# Substitutions in a minibinder against 3-dehydroquinate dehydratase

A helical tyrosine is the landmark of this site on 3-dehydroquinate dehydratase from Methanofollis, and several helices of a 94-residue minibinder gather around it. Every structure and binding effect described here is predicted by computation rather than measured.

Target sequence: MKIVVSLTSPDEIQKAVALGADLIELRLDLMDEDLSAAMAGCSKACAAPLIATLRSREEGGAFTGDPDRWFSIVQPFLDLVDYVDVERRFRRFAPLIRYQHTQVIASAHINYMPPPDDLKAIERDLRSFGDIPKIAVTPSSTHDLLDLLAFTLDADKPLITSVQGAEFRYARTFLPFFGSEMVYCHIGTPTAKGQYDIRELQQLKELLTYH

Starting binder: SEAERRRLGRRAADLLTENSEALRRQEEALRRGEGESDEEFEERLERILEEYERRAEEIMREYEELGEEEMLEFMRERAEELRARVEELRRRRR

Predicted complex (target, then binder):
Amino acid sequence: MKIVVSLTSPDEIQKAVALGADLIELRLDLMDEDLSAAMAGCSKACAAPLIATLRSREEGGAFTGDPDRWFSIVQPFLDLVDYVDVERRFRRFAPLIRYQHTQVIASAHINYMPPPDDLKAIERDLRSFGDIPKIAVTPSSTHDLLDLLAFTLDADKPLITSVQGAEFRYARTFLPFFGSEMVYCHIGTPTAKGQYDIRELQQLKELLTYH
Amino acid sequence: SEAERRRLGRRAADLLTENSEALRRQEEALRRGEGESDEEFEERLERILEEYERRAEEIMREYEELGEEEMLEFMRERAEELRARVEELRRRRR
């Protein structure tokens, strides 16, 4: 289970590492429009790999520009981070990002639970432009959770799966045991509804892992 | 070498960003209804397109020398998008 801490401030990078983050996501859409501090934070030596994410409003974030504007904001980070999160709407930039040896997390945030065949099609689409597909869905029942767990177990790896919202947030703790590569959490300021605080997630990980 | 590819990727990224910013300025000028002539507006669009094509050709020659066919196709697709965007701005001016 790799723990990703999502940050709204670059000042919290060292705190996140100290609390046991395996990776650090910078939610650029939730930071000041002048990203100089974020770039400076990325330029410092960091023990954990960095993810740059500029999340669109359409997928639950704050970014509202067109794809060219999206890329102009992300571009300065390509030499500074290990991963960039790329939504399907921004896929045309993935070849250039990958060419510079920055890995692509190809993401889709879906406000319902797709049928199993549609999940497979979404995964295939994301793998066509990304190194790691990330699929976040919104279950309406525990049967939907079983379908998500089965998909996660059976799909090719690497893969990230997650749930959106508070109702089924506990699935975030189980999905890694079925093969999801990463679990996203916060450090005091949630960036998505239903996220655990890293300290809660570390406790849950400890309780759920045989010693 | 990885260093050569990284430098070329940065040049491509800088070109795309600079071109996008130049076009955004033209779109803003159109929206504000600034009092330049149709000829001045067209001359600036032509300059943006010519500068992009000149720099893109240099980058594409280097990709060709390295055998980077995927990046050549990427650059061609961006050039097509640029031409379509310029034509859209011309249409909106008229």

That tyrosine, the target's Y99, lies in a helical stretch with R92, F93, P95, L96 and Q100. The target also presents helical D68, R69, F71, S72, Q75 and D79, and loop residues D66 and H101. Each variant carries one substitution in the running best, initially the starting binder, and is compared with it.

## R24W

The binder's R24, in helix 1, lies near the like-charged R69 of the target. Changing it to tryptophan is predicted to impair binding. W24 makes no steady target contact, and the contacts do not explain why removing an apparent repulsion costs anything. R24 stays.

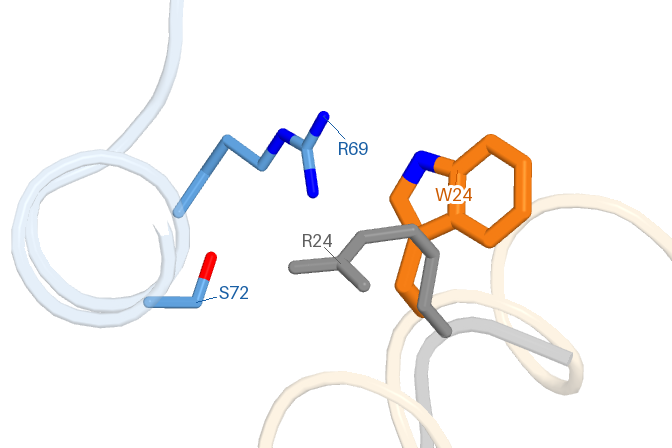
R24W near target R69 and S72, with the old side chain gray, the new one orange and target residues blue. The close-ups each come from a single predicted structure, whose polar contacts are dashed; the description keeps to bonds found in a majority of the models.

## T17G

The binder's T17, in helix 1, packs against target S72. Glycine here likely makes the binder much looser than the running best, and is dropped. The variant has no reliable bound pose. Glycine removes the side chain and favors helices poorly, so both packing and helix stability may suffer.

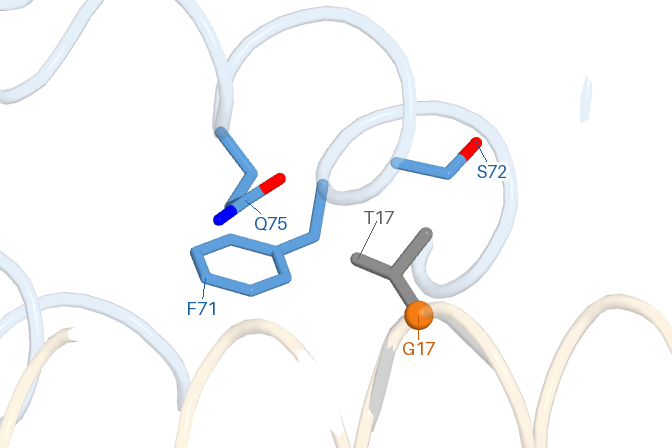
T17G laid onto the running best's pose, with target F71, S72 and Q75.

## F74Y

In binder helix 3, F74 rests on target P95 and L96. The tyrosine variant looks like a step backward in predicted binding, so F74 stays. Y74 keeps the packing and hydrogen-bonds to the target's R92 backbone. Binder T17 gains a hydrogen bond to target Q75, while binder R10 loses its backbone bond to target Q100. Burying a hydroxyl may cost more than the new bonds return.

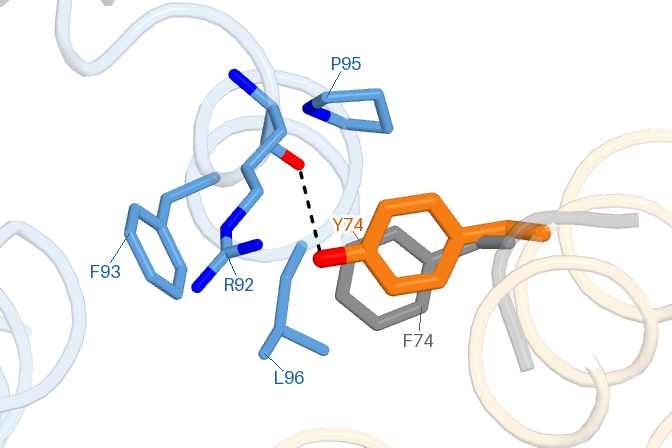
F74Y beside target R92, F93, P95 and L96.

## E81D

The binder's E81, in helix 3, packs against target R92 and forms a salt bridge with it. With E81D, computed affinity rises, and the variant becomes the running best. D81 keeps the bridge, binder R78 gains a hydrogen bond to the target's R92 backbone, and binder A12 now meets target L96. The shorter acid may let the helix sit more snugly.

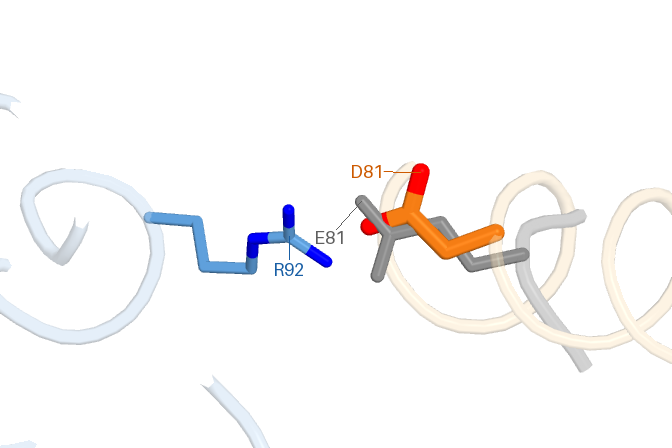
E81D beside target R92.

## T17G

Glycine again replaces the binder's T17, which still touches target S72, now in the D81 background. Predicted affinity is far lower than for the running best. Again no dependable pose emerges, suggesting that D81 cannot compensate, and T17 is retained.

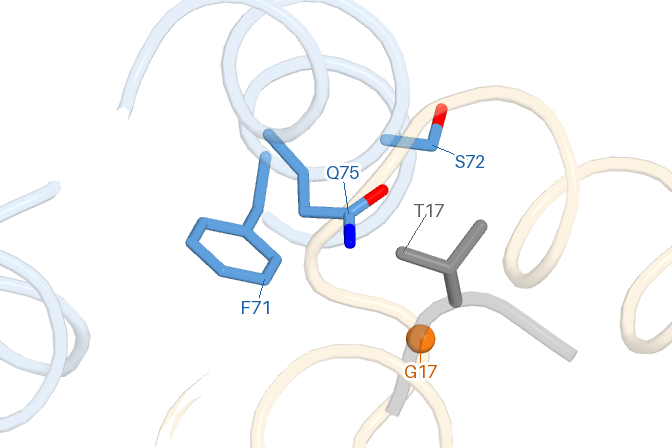
T17G overlaid on the running best's pose, with target F71, S72 and Q75.

## R5K

The binder's R5, in helix 1, lies against target Y99. Exchanging it for lysine has no net effect on modelled binding, so R5 stays. K5 packs on the same ring, which either long side chain can probably cover. Binder R6 gains contact with target H101, and binder S20 loses contact with target D68.

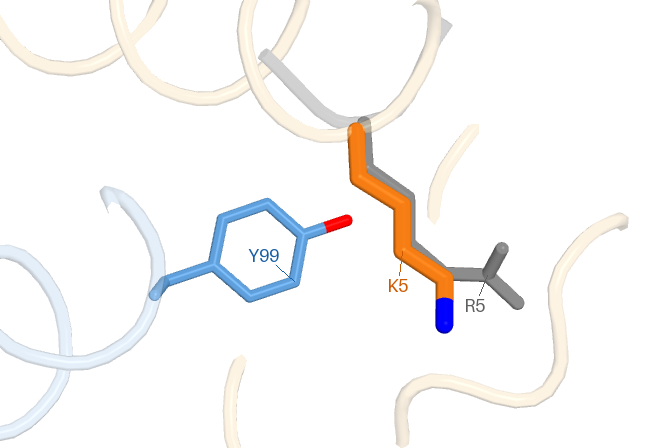
R5K beside target Y99.

## R10H

In binder helix 1, R10 forms a salt bridge with target D79. Histidine likely leaves the binder neither tighter nor looser, and is not adopted. H10 packs against target D79 and hydrogen-bonds to both it and target Q100, which plausibly offsets the lost bridge.

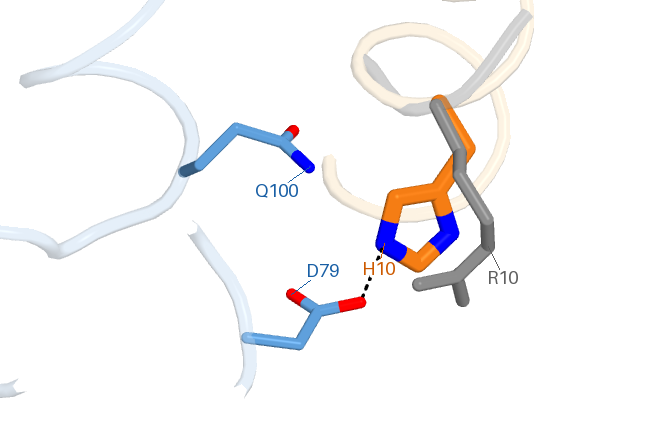
R10H with target D79 and Q100.

## R10L

Leucine replaces the same binder arginine, the partner of target D79. In the prediction this looks like a setback, and R10 remains. L10 only packs on target Q100, while binder A12 and M71 lose contact with target L96 and P95, respectively. Unlike histidine, leucine offers the acid no polar partner, a likely source of the loss.

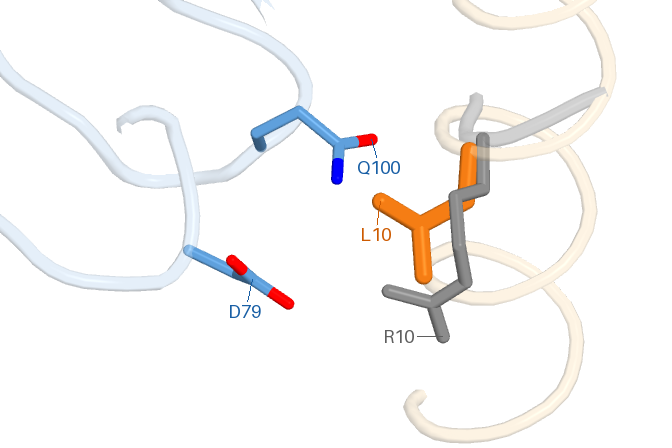
R10L with target D79 and Q100.

## E21D

The binder's E21, in helix 1, only grazes target S72. With E21D, predicted affinity stays about where it was, and E21 is kept. D21 has no steady target contact, and binder A12 leaves target L96. Position 21 seems too peripheral for the acid's length to matter.

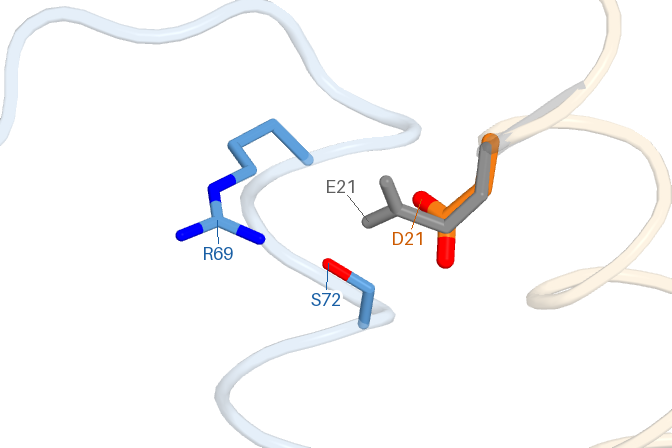
E21D near target R69 and S72.

## E70A

The binder's E70, in helix 3, makes only glancing contact with target P95. The alanine variant has much lower computed affinity and is discarded. It yields no trustworthy pose. So light a contact does not explain the loss, although the glutamate might support the binder's own structure.

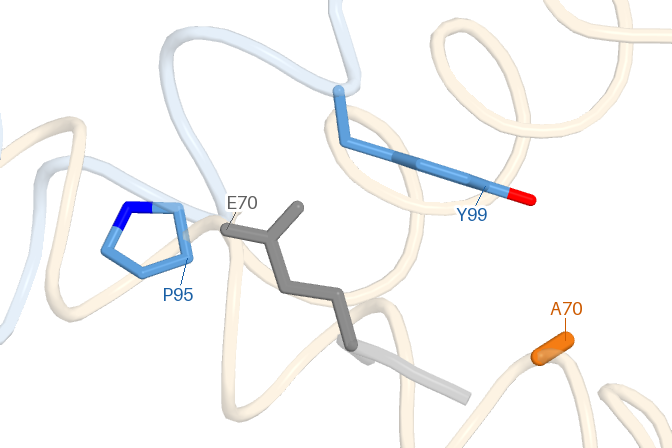
E70A laid onto the running best's pose, with target P95 and Y99.

## Y63N

Y63, in binder helix 2, packs against target Y99. Changing it to asparagine is predicted to impair binding severely, so Y63 stays. The model cannot place this variant with confidence. A small polar amide probably cannot fill the space the ring occupies.

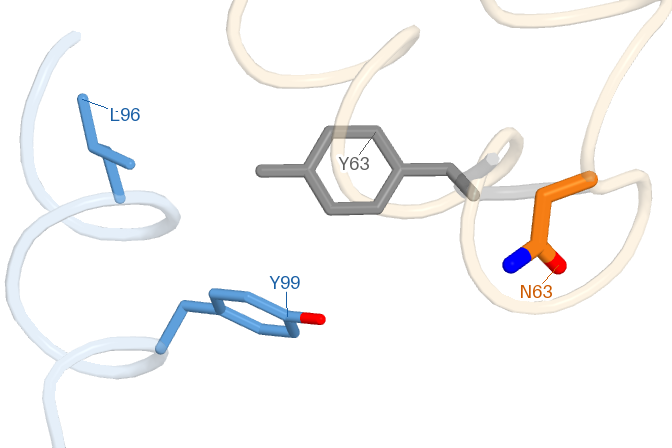
Y63N overlaid on the running best's pose, with target L96 and Y99.

## R6E

The binder's R6, in helix 1, forms a salt bridge with target D79. Glutamate likely makes the binder far looser, and is rejected. No convincing pose is found. The charge reversal would put one acid against another, plausibly turning attraction into repulsion.

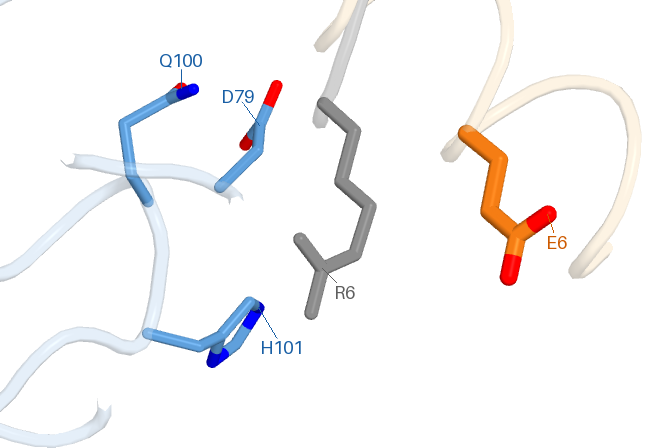
R6E laid onto the running best's pose, with target D79, Q100 and H101.

## M71L

In binder helix 3, M71 contacts target P95, L96 and Y99. The leucine variant looks like a large step backward in modelled binding, and M71 stays. The pose shifts, with L71 touching target P95 and Y99 but not L96. Binder F74 loses target P95, and binder R78 loses its bond to the target's R92 backbone. Branched leucine may not fit where flexible methionine does.

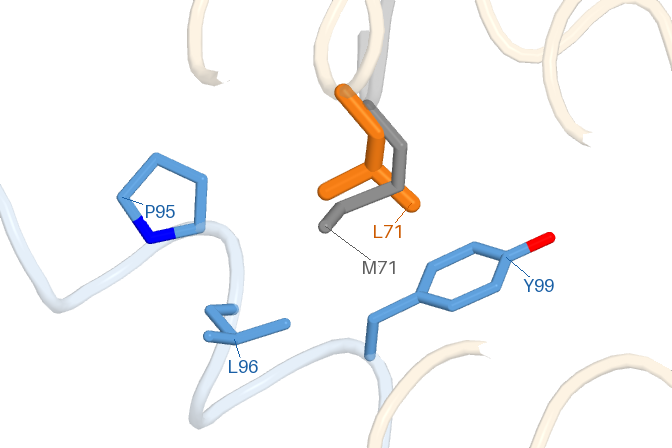
M71L with target P95, L96 and Y99.

## Y63F

Phenylalanine replaces the binder's Y63, which lies against target Y99. Predicted affinity rises, and this variant, still carrying D81, becomes the running best. F63 keeps the packing, and the binder's loop residue E68 gains a hydrogen bond to target Y99. Binder A12 and M71 lose contact with target L96 and P95, respectively. Together with Y63N, this suggests that the ring matters and that omitting the hydroxyl helps neighboring groups settle.

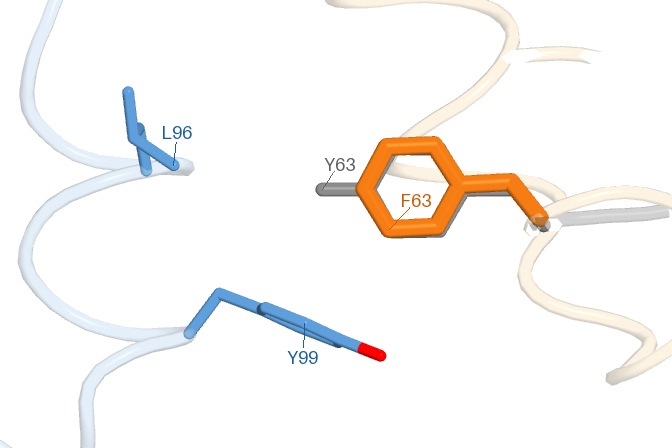
Y63F with target L96 and Y99.

## R10K

The binder's R10 now packs and pairs with target D79, while its backbone hydrogen-bonds to target Q100. The lysine variant has similar computed affinity, so R10 stays. K10 retains only the backbone bond. Across the variants at this position, polar character seems more important than the salt bridge itself.

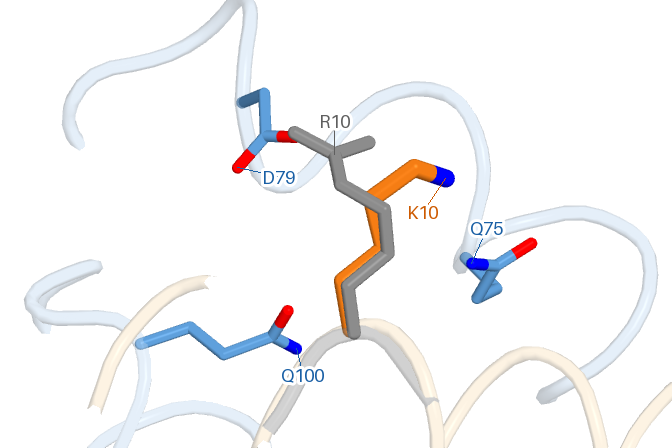
R10K with target Q75, D79 and Q100.

## R24W

The binder's R24 now packs against target R69 despite their like charges. Changing it to tryptophan in this background has no net predicted effect, and R24 remains. W24 again finds no steady contact. Lost packing and relieved repulsion may cancel, but the contacts do not explain why the earlier test differs.

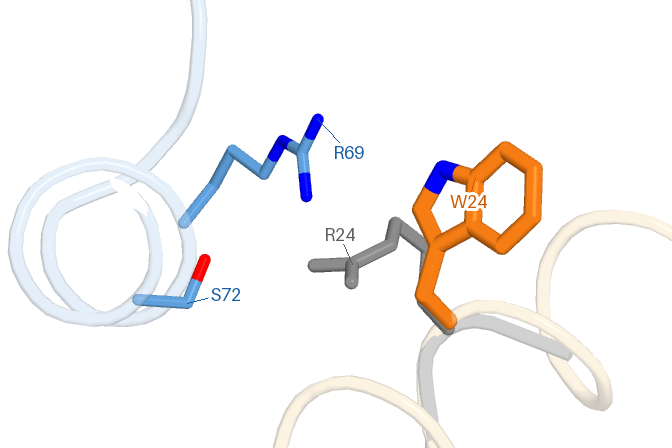
R24W near target R69 and S72.

## T17G

The binder's T17 still rests on target S72 in the design carrying F63 and D81. Glycine is expected to make this binder much looser, and is not kept. This time a pose is obtained, with G17 only brushing target F71 and S72. Binder A13 gains contact with target L96, and binder S20 bonds to the target's D68 backbone, but these apparently cannot replace threonine.

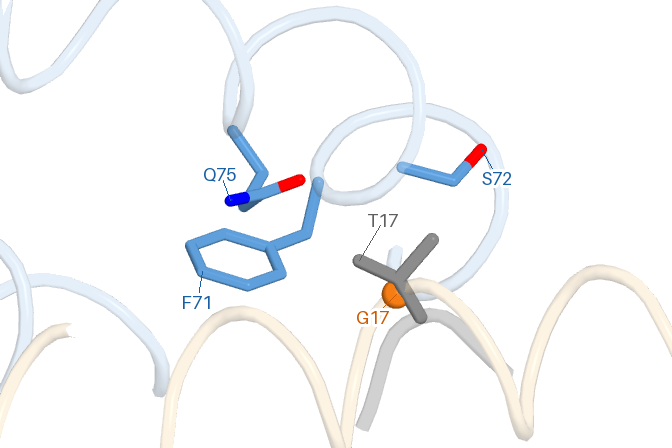
T17G with target F71, S72 and Q75.

## D14R

The binder's D14, in helix 1, hydrogen-bonds to target Q75. In the prediction, the arginine variant looks like a wash, and D14 stays. R14 scarcely reaches target Q75, while binder A12 and A13 gain contact with target L96. The bond may be dispensable, or offset by that packing.

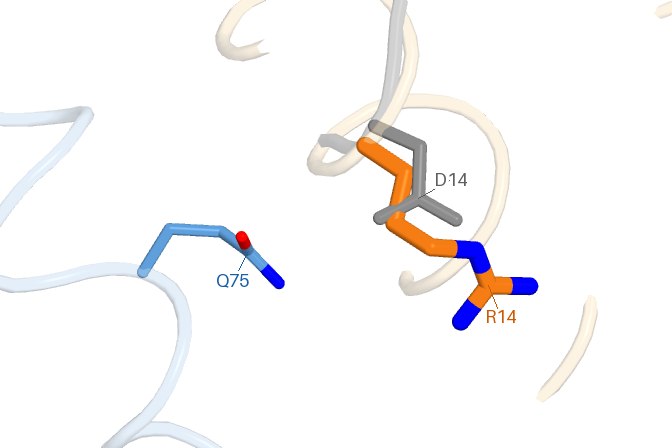
D14R beside target Q75.

## The final design

The best design overall carries E81D and Y63F. Its interface is modelled with confidence, and it is predicted to bind far better than the starting binder.

Final binder: SEAERRRLGRRAADLLTENSEALRRQEEALRRGEGESDEEFEERLERILEEYERRAEEIMREFEELGEEEMLEFMRERAEDLRARVEELRRRRR

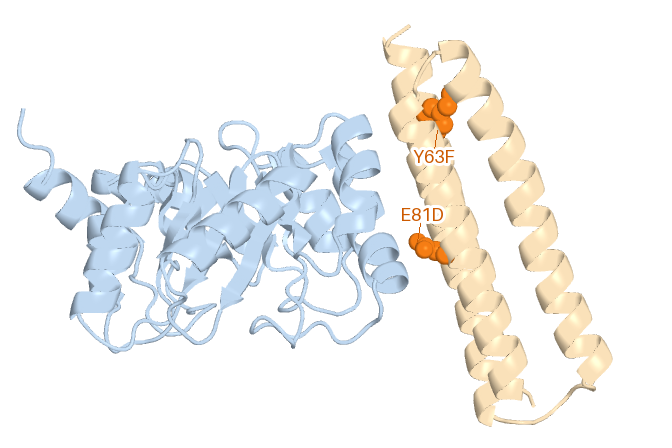
The final complex, with the target pale blue, the binder pale orange and side chains that differ from the start as orange spheres.

## What the target wants

The predictions favor a closely fitted nonpolar cluster on the target's P95, L96 and Y99, supplied by binder F63, M71 and F74. Phenylalanine is preferred to tyrosine at both aromatic positions, and methionine to leucine at 71. Binder T17 is favored against target S72, alongside the untested packing of binder A13 and L16 on target F71.

Around this core, the predictions favor a short acid at binder position 81 for target R92, arginine at 6 for target D79, and a polar residue at 10. Binder E70 is worth keeping despite its light contact. Binder positions 5, 14 and 21 tolerate the substitutions tried, while tryptophan at 24 offers no gain. The choices to avoid most are glycine at 17, an acid at 6, asparagine at 63, alanine at 70 and leucine at 71.